# Designing a minibinder against an Emcibacter DUF35 protein

The site on this DUF35 domain-containing protein from Emcibacter mixes nonpolar side chains, charges of both signs and exposed loop backbone. A binder has to cover the greasy parts while offering partners to any polar groups it screens from water.

Target sequence: MTIKLPVCTSCGKTQYPVREICGECLSDQLEWLEIRAEGELLASVPLYHSLEEFFQERLPWPIGSVRLEDGTVMMVNLGEEHTQPGTEVSLSAEQDYKGRTVYWAHRKEETNE

Starting binder, 86 residues: GLEAERARSNRLIPLLRTVLMITFVDNAKTGSLGSMTLAYIMQISEIIERAAAAKDVRLKRRYVEYTLLLMKKDFPEFYERYLKGQ

Co-folded model of the target and the binder:
């Protein structure tokens, strides 16, 4: 599974969130690459408050941080609150209500079982 | 000159830290804190700290200006209220 993110060709840093200038070295030389969207859940917490209507019906809303194989740390939504830190996950992308790409982490389990 | 650039950057960095903190607190109180908003805040914080750590005056200025641009783009209300004209 892959996701597309800009990667700085001058220093190699993946840009998350998406930017037009590398936050590490300030180069504008970025290339959109497919990045392996697999990694480790580092931490998770439930969000208990939101004024946004989308989230009101879905509280508590679990979010987490994931370290991808290339070292990039991403903030993600979680589909199941019992996913434990250290679990291997894969990410899927979707657009939020403001048109921003957001990511969901899914436990890497064998789908046949 | 370079001394004026350094002085402006050194003044702006603590202002940017403060405004980003205000942005975080306000979004937390209003329940607007989601995964994407947190990601923007964390990234901008990292760039502010790169500006603070940079020893070269022109590089420090570049990180400061980029931080201002990102605040304007991601959090325009806070940029307009606290940062515009700085």
């Amino acid at each position: 599974m892959t996701i597309k993110l800009p990667v700085c060709t001058s220093c190699g840093k993946t840009q998350y969130p998406v930017r037009e200038i590398c936050g590490e070295c300030l180069s504008d030389q970025l290339e959109w690459l497919e990045i392996r969207a697999e990694g480790e859940l580092l931490a998770s917490v439930p969000l208990y408050h939101s004024l946004e209507e989308f989230f009101q019906e879905r509280l508590p809303w679990p979010i987490g941080s994931v370290r991808l194989e290339d070292g990039t740390v991403m903030m993600v939504n979680l589909g199941e609150e019992h996913t434990q830190p250290g679990t291997e996950v894969s990410l899927s992308a979707e657009q939020d209500y403001k048109g921003r790409t957001v990511y969901w982490a899914h436990r890497k389990e064998e789908t046949n079982e | 000159g370079l001394e004026a650039e350094r002085a402006r950057s050194n003044r702006l960095i603590p202002l940017l830290r403060t405004v980003l903190m205000i942005t975080f607190v306000d979004n937390a109180k209003t329940g607007s804190l989601g995964s994407m908003t947190l990601a923007y805040i964390m990234q901008i914080s990292e760039i502010i700290e790169r500006a603070a750590a940079a020893k070269d005056v022109r590089l420090k200025r570049r990180y400061v200006e980029y931080t201002l641009l990102l605040m304007k783009k991601d959090f325009p209300e806070f940029y307009e209220r606290y940062l515009k004209g700085q």

All structures and outcomes here are computed, and experiments could tell a different story. Each variant mutates the template, meaning the best binder so far, and is compared with it.

## Arg62Asn

Arg62Asn leaves the prediction about level, so the template stays. In helix 3, Arg62 lies against target Leu26 and hydrogen-bonds to its backbone, whereas the shorter asparagine hardly reaches it. These contacts appear dispensable.

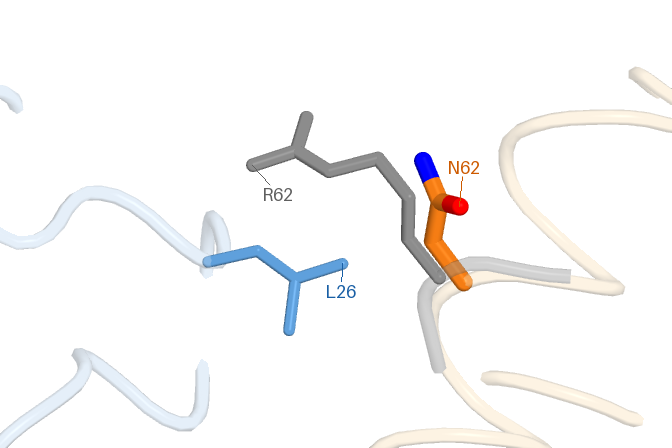
Arg62Asn beside target Leu26, with the old side chain in gray, the new one in orange and the target in blue. These views use one predicted model apiece and draw its polar contacts as dashes; only those that persist from model to model count as bonds in the text.

## Ser35His/Leu70Asp

Ser35His/Leu70Asp is predicted to bind far worse. Ser35, in helix 2, fits against target Met75 and Val76 and hydrogen-bonds to Asn77, while binder Leu70 rests on target Arg19. The variant cannot be placed reliably. Histidine may crowd its niche, or aspartate may spoil nonpolar packing.

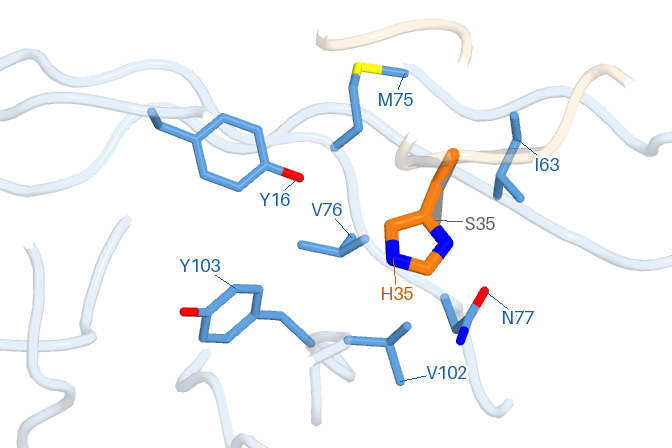
Ser35His among target residues including Met75, Val76 and Asn77.

## Leu70Tyr/Lys73His

With Leu70Tyr/Lys73His, the modelled interface deteriorates sharply. In the template, Leu70 meets target Arg19 and Lys73 only grazes target Glu20. No dependable binding mode emerges for the variant. The tyrosine ring may be too bulky, though histidine could also contribute.

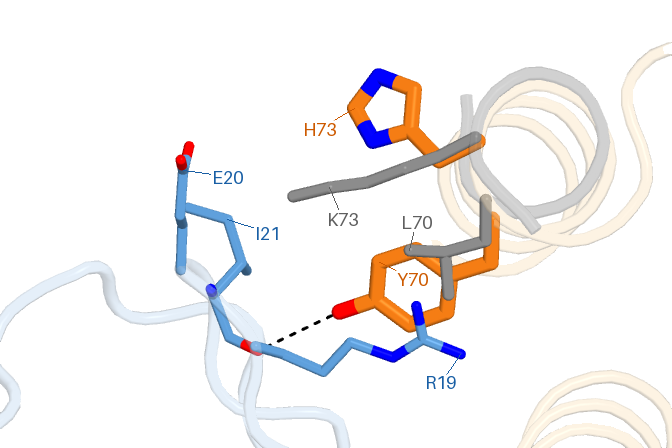
Leu70Tyr/Lys73His near target Arg19, Glu20 and Ile21.

## Leu33Trp/Tyr63Val

Leu33Trp/Tyr63Val comes out far behind in the prediction. Binder Leu33 merely brushes target Leu47, but Tyr63 covers target Leu26 and hydrogen-bonds to the backbone of target Glu24. The new arrangement is uncertain. Valine lacks tyrosine's reach and hydroxyl, and tryptophan might disturb the binder's loop.

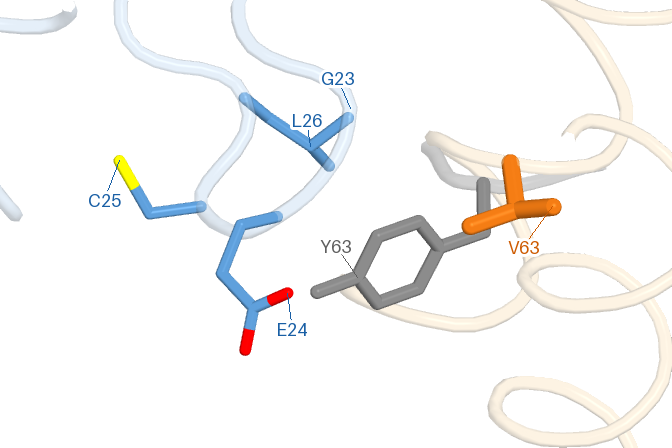
Tyr63Val laid onto the template's pose, beside target Glu24 and Leu26.

## Thr37Glu

Thr37Glu brings a predicted gain and becomes the template. Threonine in helix 2 scarcely reaches target Arg100, whereas the longer, negatively charged glutamate forms a salt bridge with it. As this is the only mutation, that pairing is the likely cause.

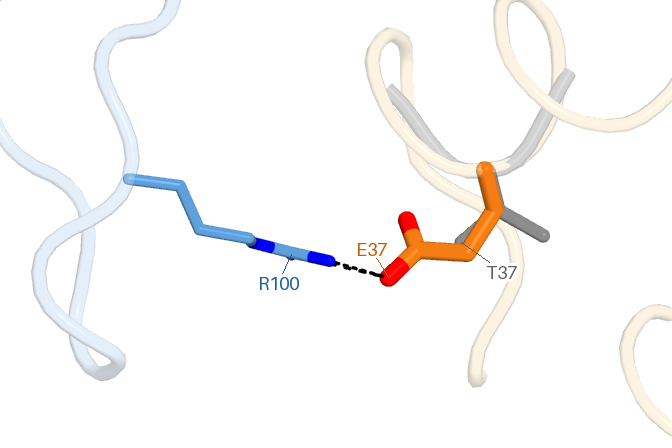
Thr37Glu beside target Arg100.

## Ile44Leu/Tyr66Asp

A large predicted loss follows Ile44Leu/Tyr66Asp. Binder Ile44 has no lasting target contact, while Tyr66 lies across target Ile21 and Leu26 and hydrogen-bonds to the Ile21 backbone. The variant has no trustworthy pose. A short, charged aspartate probably suits this nonpolar patch poorly, although Leu44 could also affect the binder's fold.

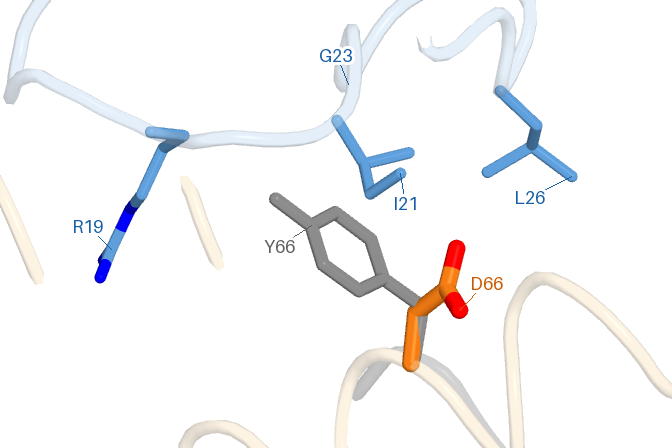
Tyr66Asp laid onto the template's pose, near target Ile21 and Leu26.

## Ser35Gly/Tyr63Arg

Ser35Gly/Tyr63Arg scores far below the template. Gly35 gives up the contact with target Val76 and the hydrogen bond to Asn77, and only skims Met75. Binder Arg63 preserves tyrosine's contacts with target Glu24 and Leu26, but binder Arg50 loses its hydrogen bond to the backbone of target Gly23. This points toward glycine, which also tends to loosen helices, without clearing Arg63.

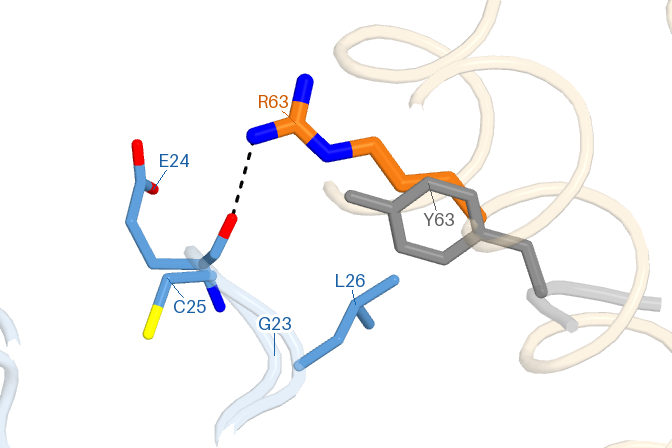
Tyr63Arg beside target Gly23, Glu24, Cys25 and Leu26.

## Leu38Met/Arg50Asn

The modelled interface improves with Leu38Met/Arg50Asn, and both mutations join the template. Met38, like leucine, leans on target Met75. Arg50 forms a salt bridge with target Glu24, but in the starting model it also sits near the like charge of target Lys13. Asn50 drops that bridge and keeps the hydrogen bond to the backbone of target Gly23.

Elsewhere, binder Glu46 gains a salt bridge with target Lys13, binder Tyr63 settles against target Glu24, and binder Ser35 leaves target Met75. Removing a positive charge may help Glu46 pair up, but the two mutations' shares are not separated.

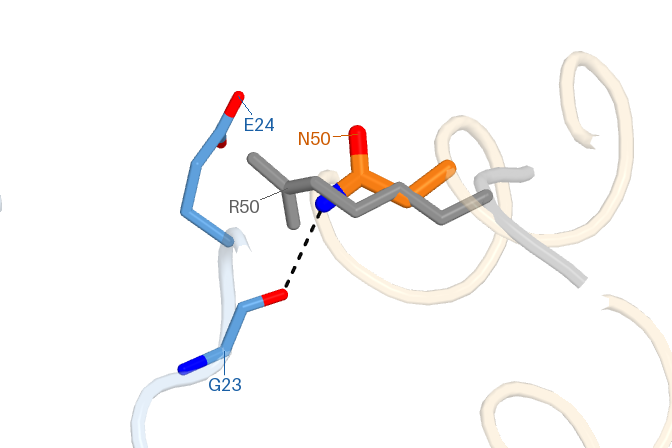
Arg50Asn beside target Gly23 and Glu24.

## Gln43Glu/Lys73Glu

Gln43Glu/Lys73Glu makes little predicted difference and is not kept. Gln43 touches target Pro17 and Arg19, hydrogen-bonding to the Pro17 backbone and to Arg19. Glu43 retains the packing but loses the backbone bond, and both new glutamates form salt bridges with Arg19. Two acids sharing one arginine may gain only enough to offset the lost bonding and the cost of shedding water.

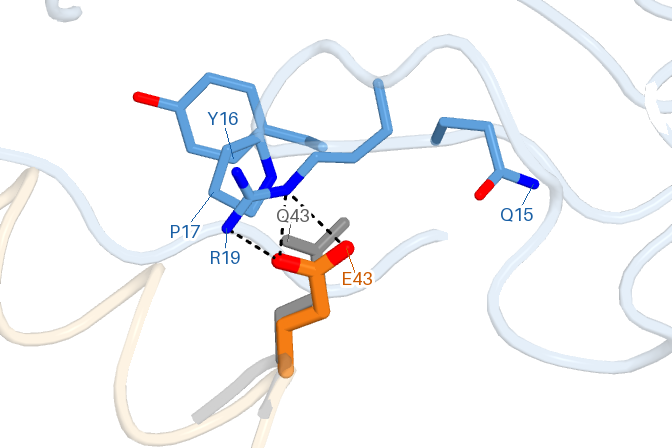
Gln43Glu near target Gln15, Tyr16, Pro17 and Arg19.

## Ile47Thr

Ile47Thr is predicted to bind worse. Isoleucine in helix 2 covers target Gly23, which the smaller, more polar threonine hardly meets. Glycine leaves its backbone exposed, and a substantial nonpolar side chain seems to cover it better.

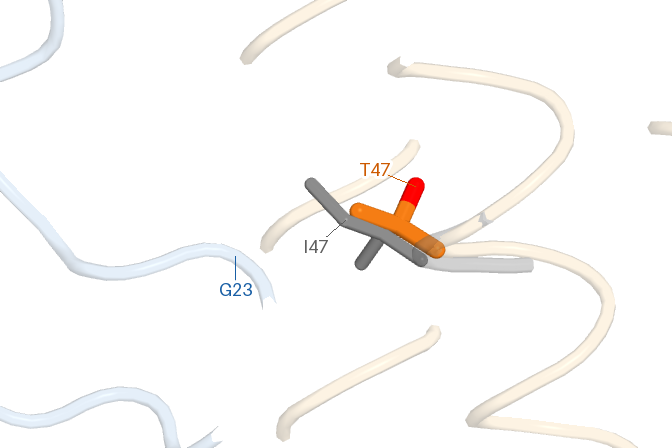
Ile47Thr beside target Gly23.

## Ala39Glu/Leu70Pro

Ala39Glu/Leu70Pro falls far behind in the prediction. Ala39 nestles among target Tyr16, Pro17 and Met75, and binder Leu70 adjoins target Arg19. The variant's placement is unresolved, and either mutation could be responsible: glutamate puts charge into a tight nonpolar space, while proline can break helix 3.

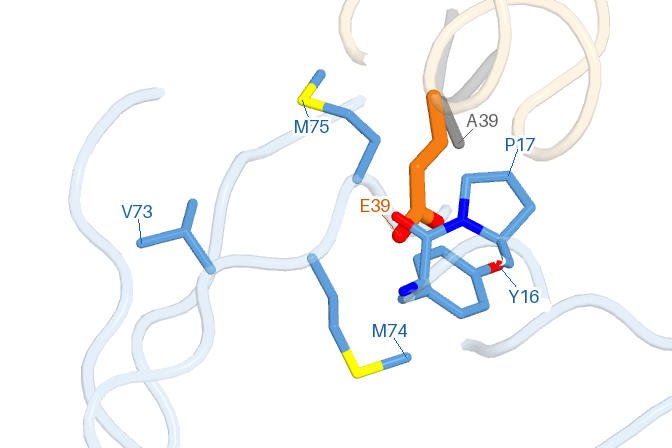
Ala39Glu laid onto the template's pose, among target Tyr16, Pro17 and Met75.

## Glu37Thr/Asn50Arg

The double reversion Glu37Thr/Asn50Arg gives a large predicted loss. Thr37 forfeits the salt bridge to target Arg100. Arg50 recovers its bridge to target Glu24 but sits close to target Lys13, which loses binder Glu46 as a partner. The template's charge pattern therefore seems preferable, and Met38, the only remaining difference from the start, cannot sustain the gains alone.

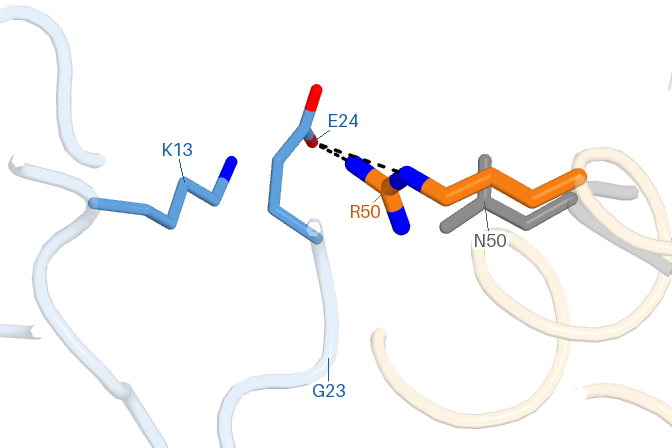
Asn50Arg near target Lys13, Gly23 and Glu24.

## Val19Ala/Gln43Asp

Val19Ala/Gln43Asp comes out ahead in the prediction and is carried forward. Binder position 19, in helix 1, makes no persistent target contact with either side chain. Asp43 stays against target Pro17 and exchanges glutamine's hydrogen bonds for a salt bridge with target Arg19, while binder Met36 slips off Pro17. The earlier glutamate variant also bridges to Arg19 without a gain, so charge alone is an incomplete explanation. Aspartate's shorter reach, the absence of Glu73 or an indirect effect of Ala19 may matter.

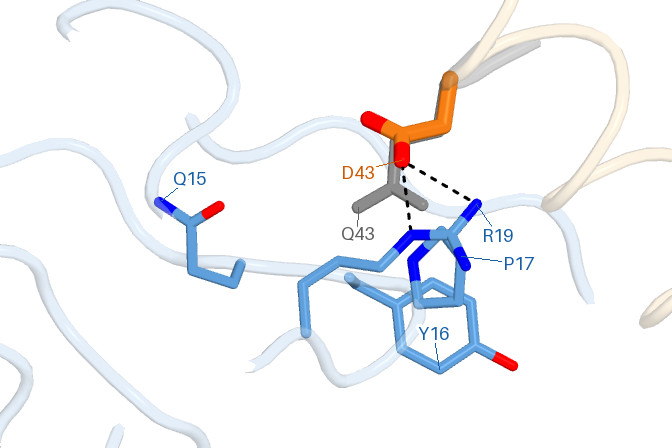
Gln43Asp near target Gln15, Tyr16, Pro17 and Arg19.

## Arg62Tyr/Leu70Met

Arg62Tyr/Leu70Met scores far below the new template. Arg62 and Leu70 normally meet target Leu26 and Arg19, respectively, and the variant yields no reliable complex. Both replacements could in principle pack, so the contacts do not explain a loss this large.

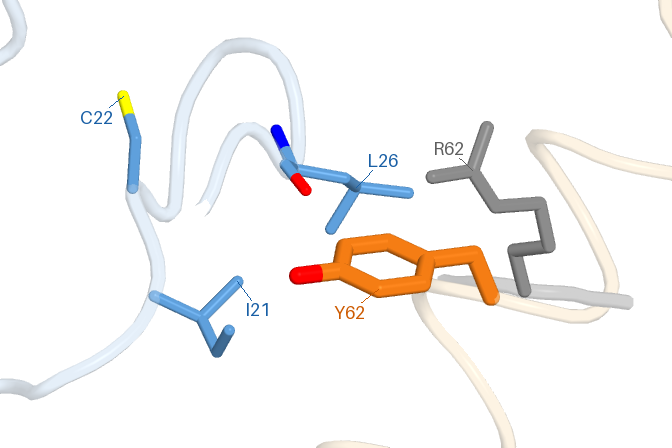
Arg62Tyr laid onto the template's pose, near target Ile21, Cys22 and Leu26.

## Gly31Glu/Arg62Trp

With Gly31Glu/Arg62Trp, the modelled interface deteriorates severely. In the template, Gly31 lightly brushes target Ser50 and Arg62 touches target Leu26; where the variant sits is unclear. The binder's loop may need glycine's flexibility, or position 62 may accept a small asparagine but not a large ring.

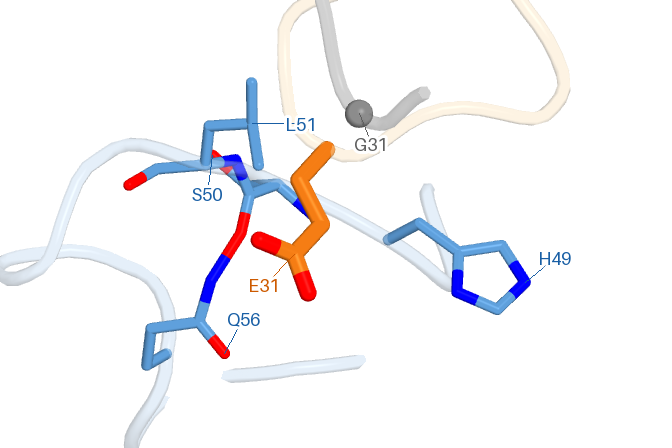
Gly31Glu laid onto the template's pose, near target His49, Ser50 and Leu51.

## Ser32Asn

Ser32Asn is predicted to bind about as well as the template and is not adopted. Serine in this binder loop has no regular target partner, whereas asparagine reaches target Leu51. The added contact seems to contribute little.

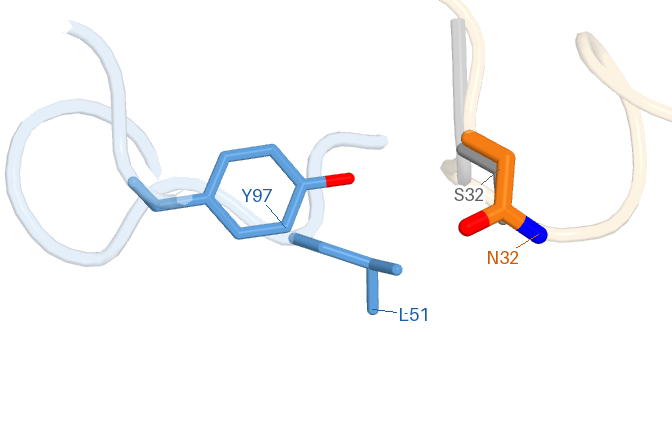
Ser32Asn near target Leu51 and Tyr97.

## Val19Ala/Thr37Glu/Leu38Met/Gln43Asp/Arg50Asn

The best design overall carries these mutations. It is predicted to bind far better than the start, with a confidently modelled interface.

Final sequence: GLEAERARSNRLIPLLRTALMITFVDNAKTGSLGSMEMAYIMDISEIIENAAAAKDVRLKRRYVEYTLLLMKKDFPEFYERYLKGQ

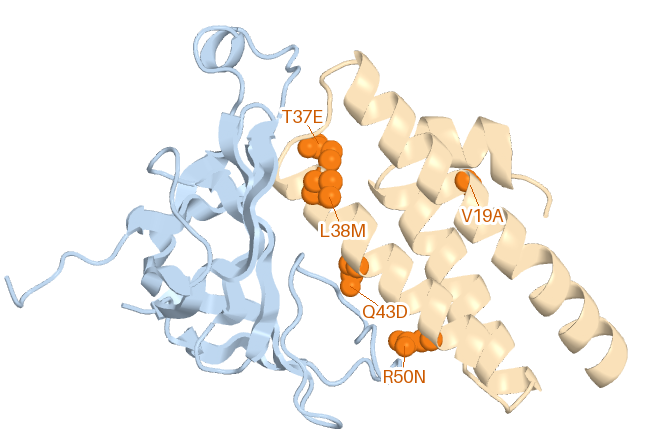
The final complex, with the target in pale blue, the binder in pale orange and the side chains that differ from the start as orange spheres.

## What this target wants from a binder

The predictions favor acidic side chains facing the target's basic ones: binder Glu37 with target Arg100, binder Asp43 and Asp74 with target Arg19, and binder Glu46 with target Lys13. Only the benefit of Glu37 is shown by a single mutation. At binder position 50, the favored designs have a neutral hydrogen-bonding side chain.

Along helix 2, they keep small residues at Ser35 and Ala39, with serine bonding to target Asn77. Binder Met36, Met38 and Met42 cover the target's strands, and the nonpolar Ile47 covers target Gly23. In helix 3, Tyr63 and Tyr66 combine packing against target Leu26 with hydrogen bonds to loop backbone, while Leu70 lies against target Arg19.

The predictions argue against a smaller, polar residue at binder position 47. On the less direct evidence of paired mutations, they also disfavor replacing Ser35, Leu70 or either of those tyrosines, burying charge at 39, restoring arginine at 50 and placing a large ring at 62.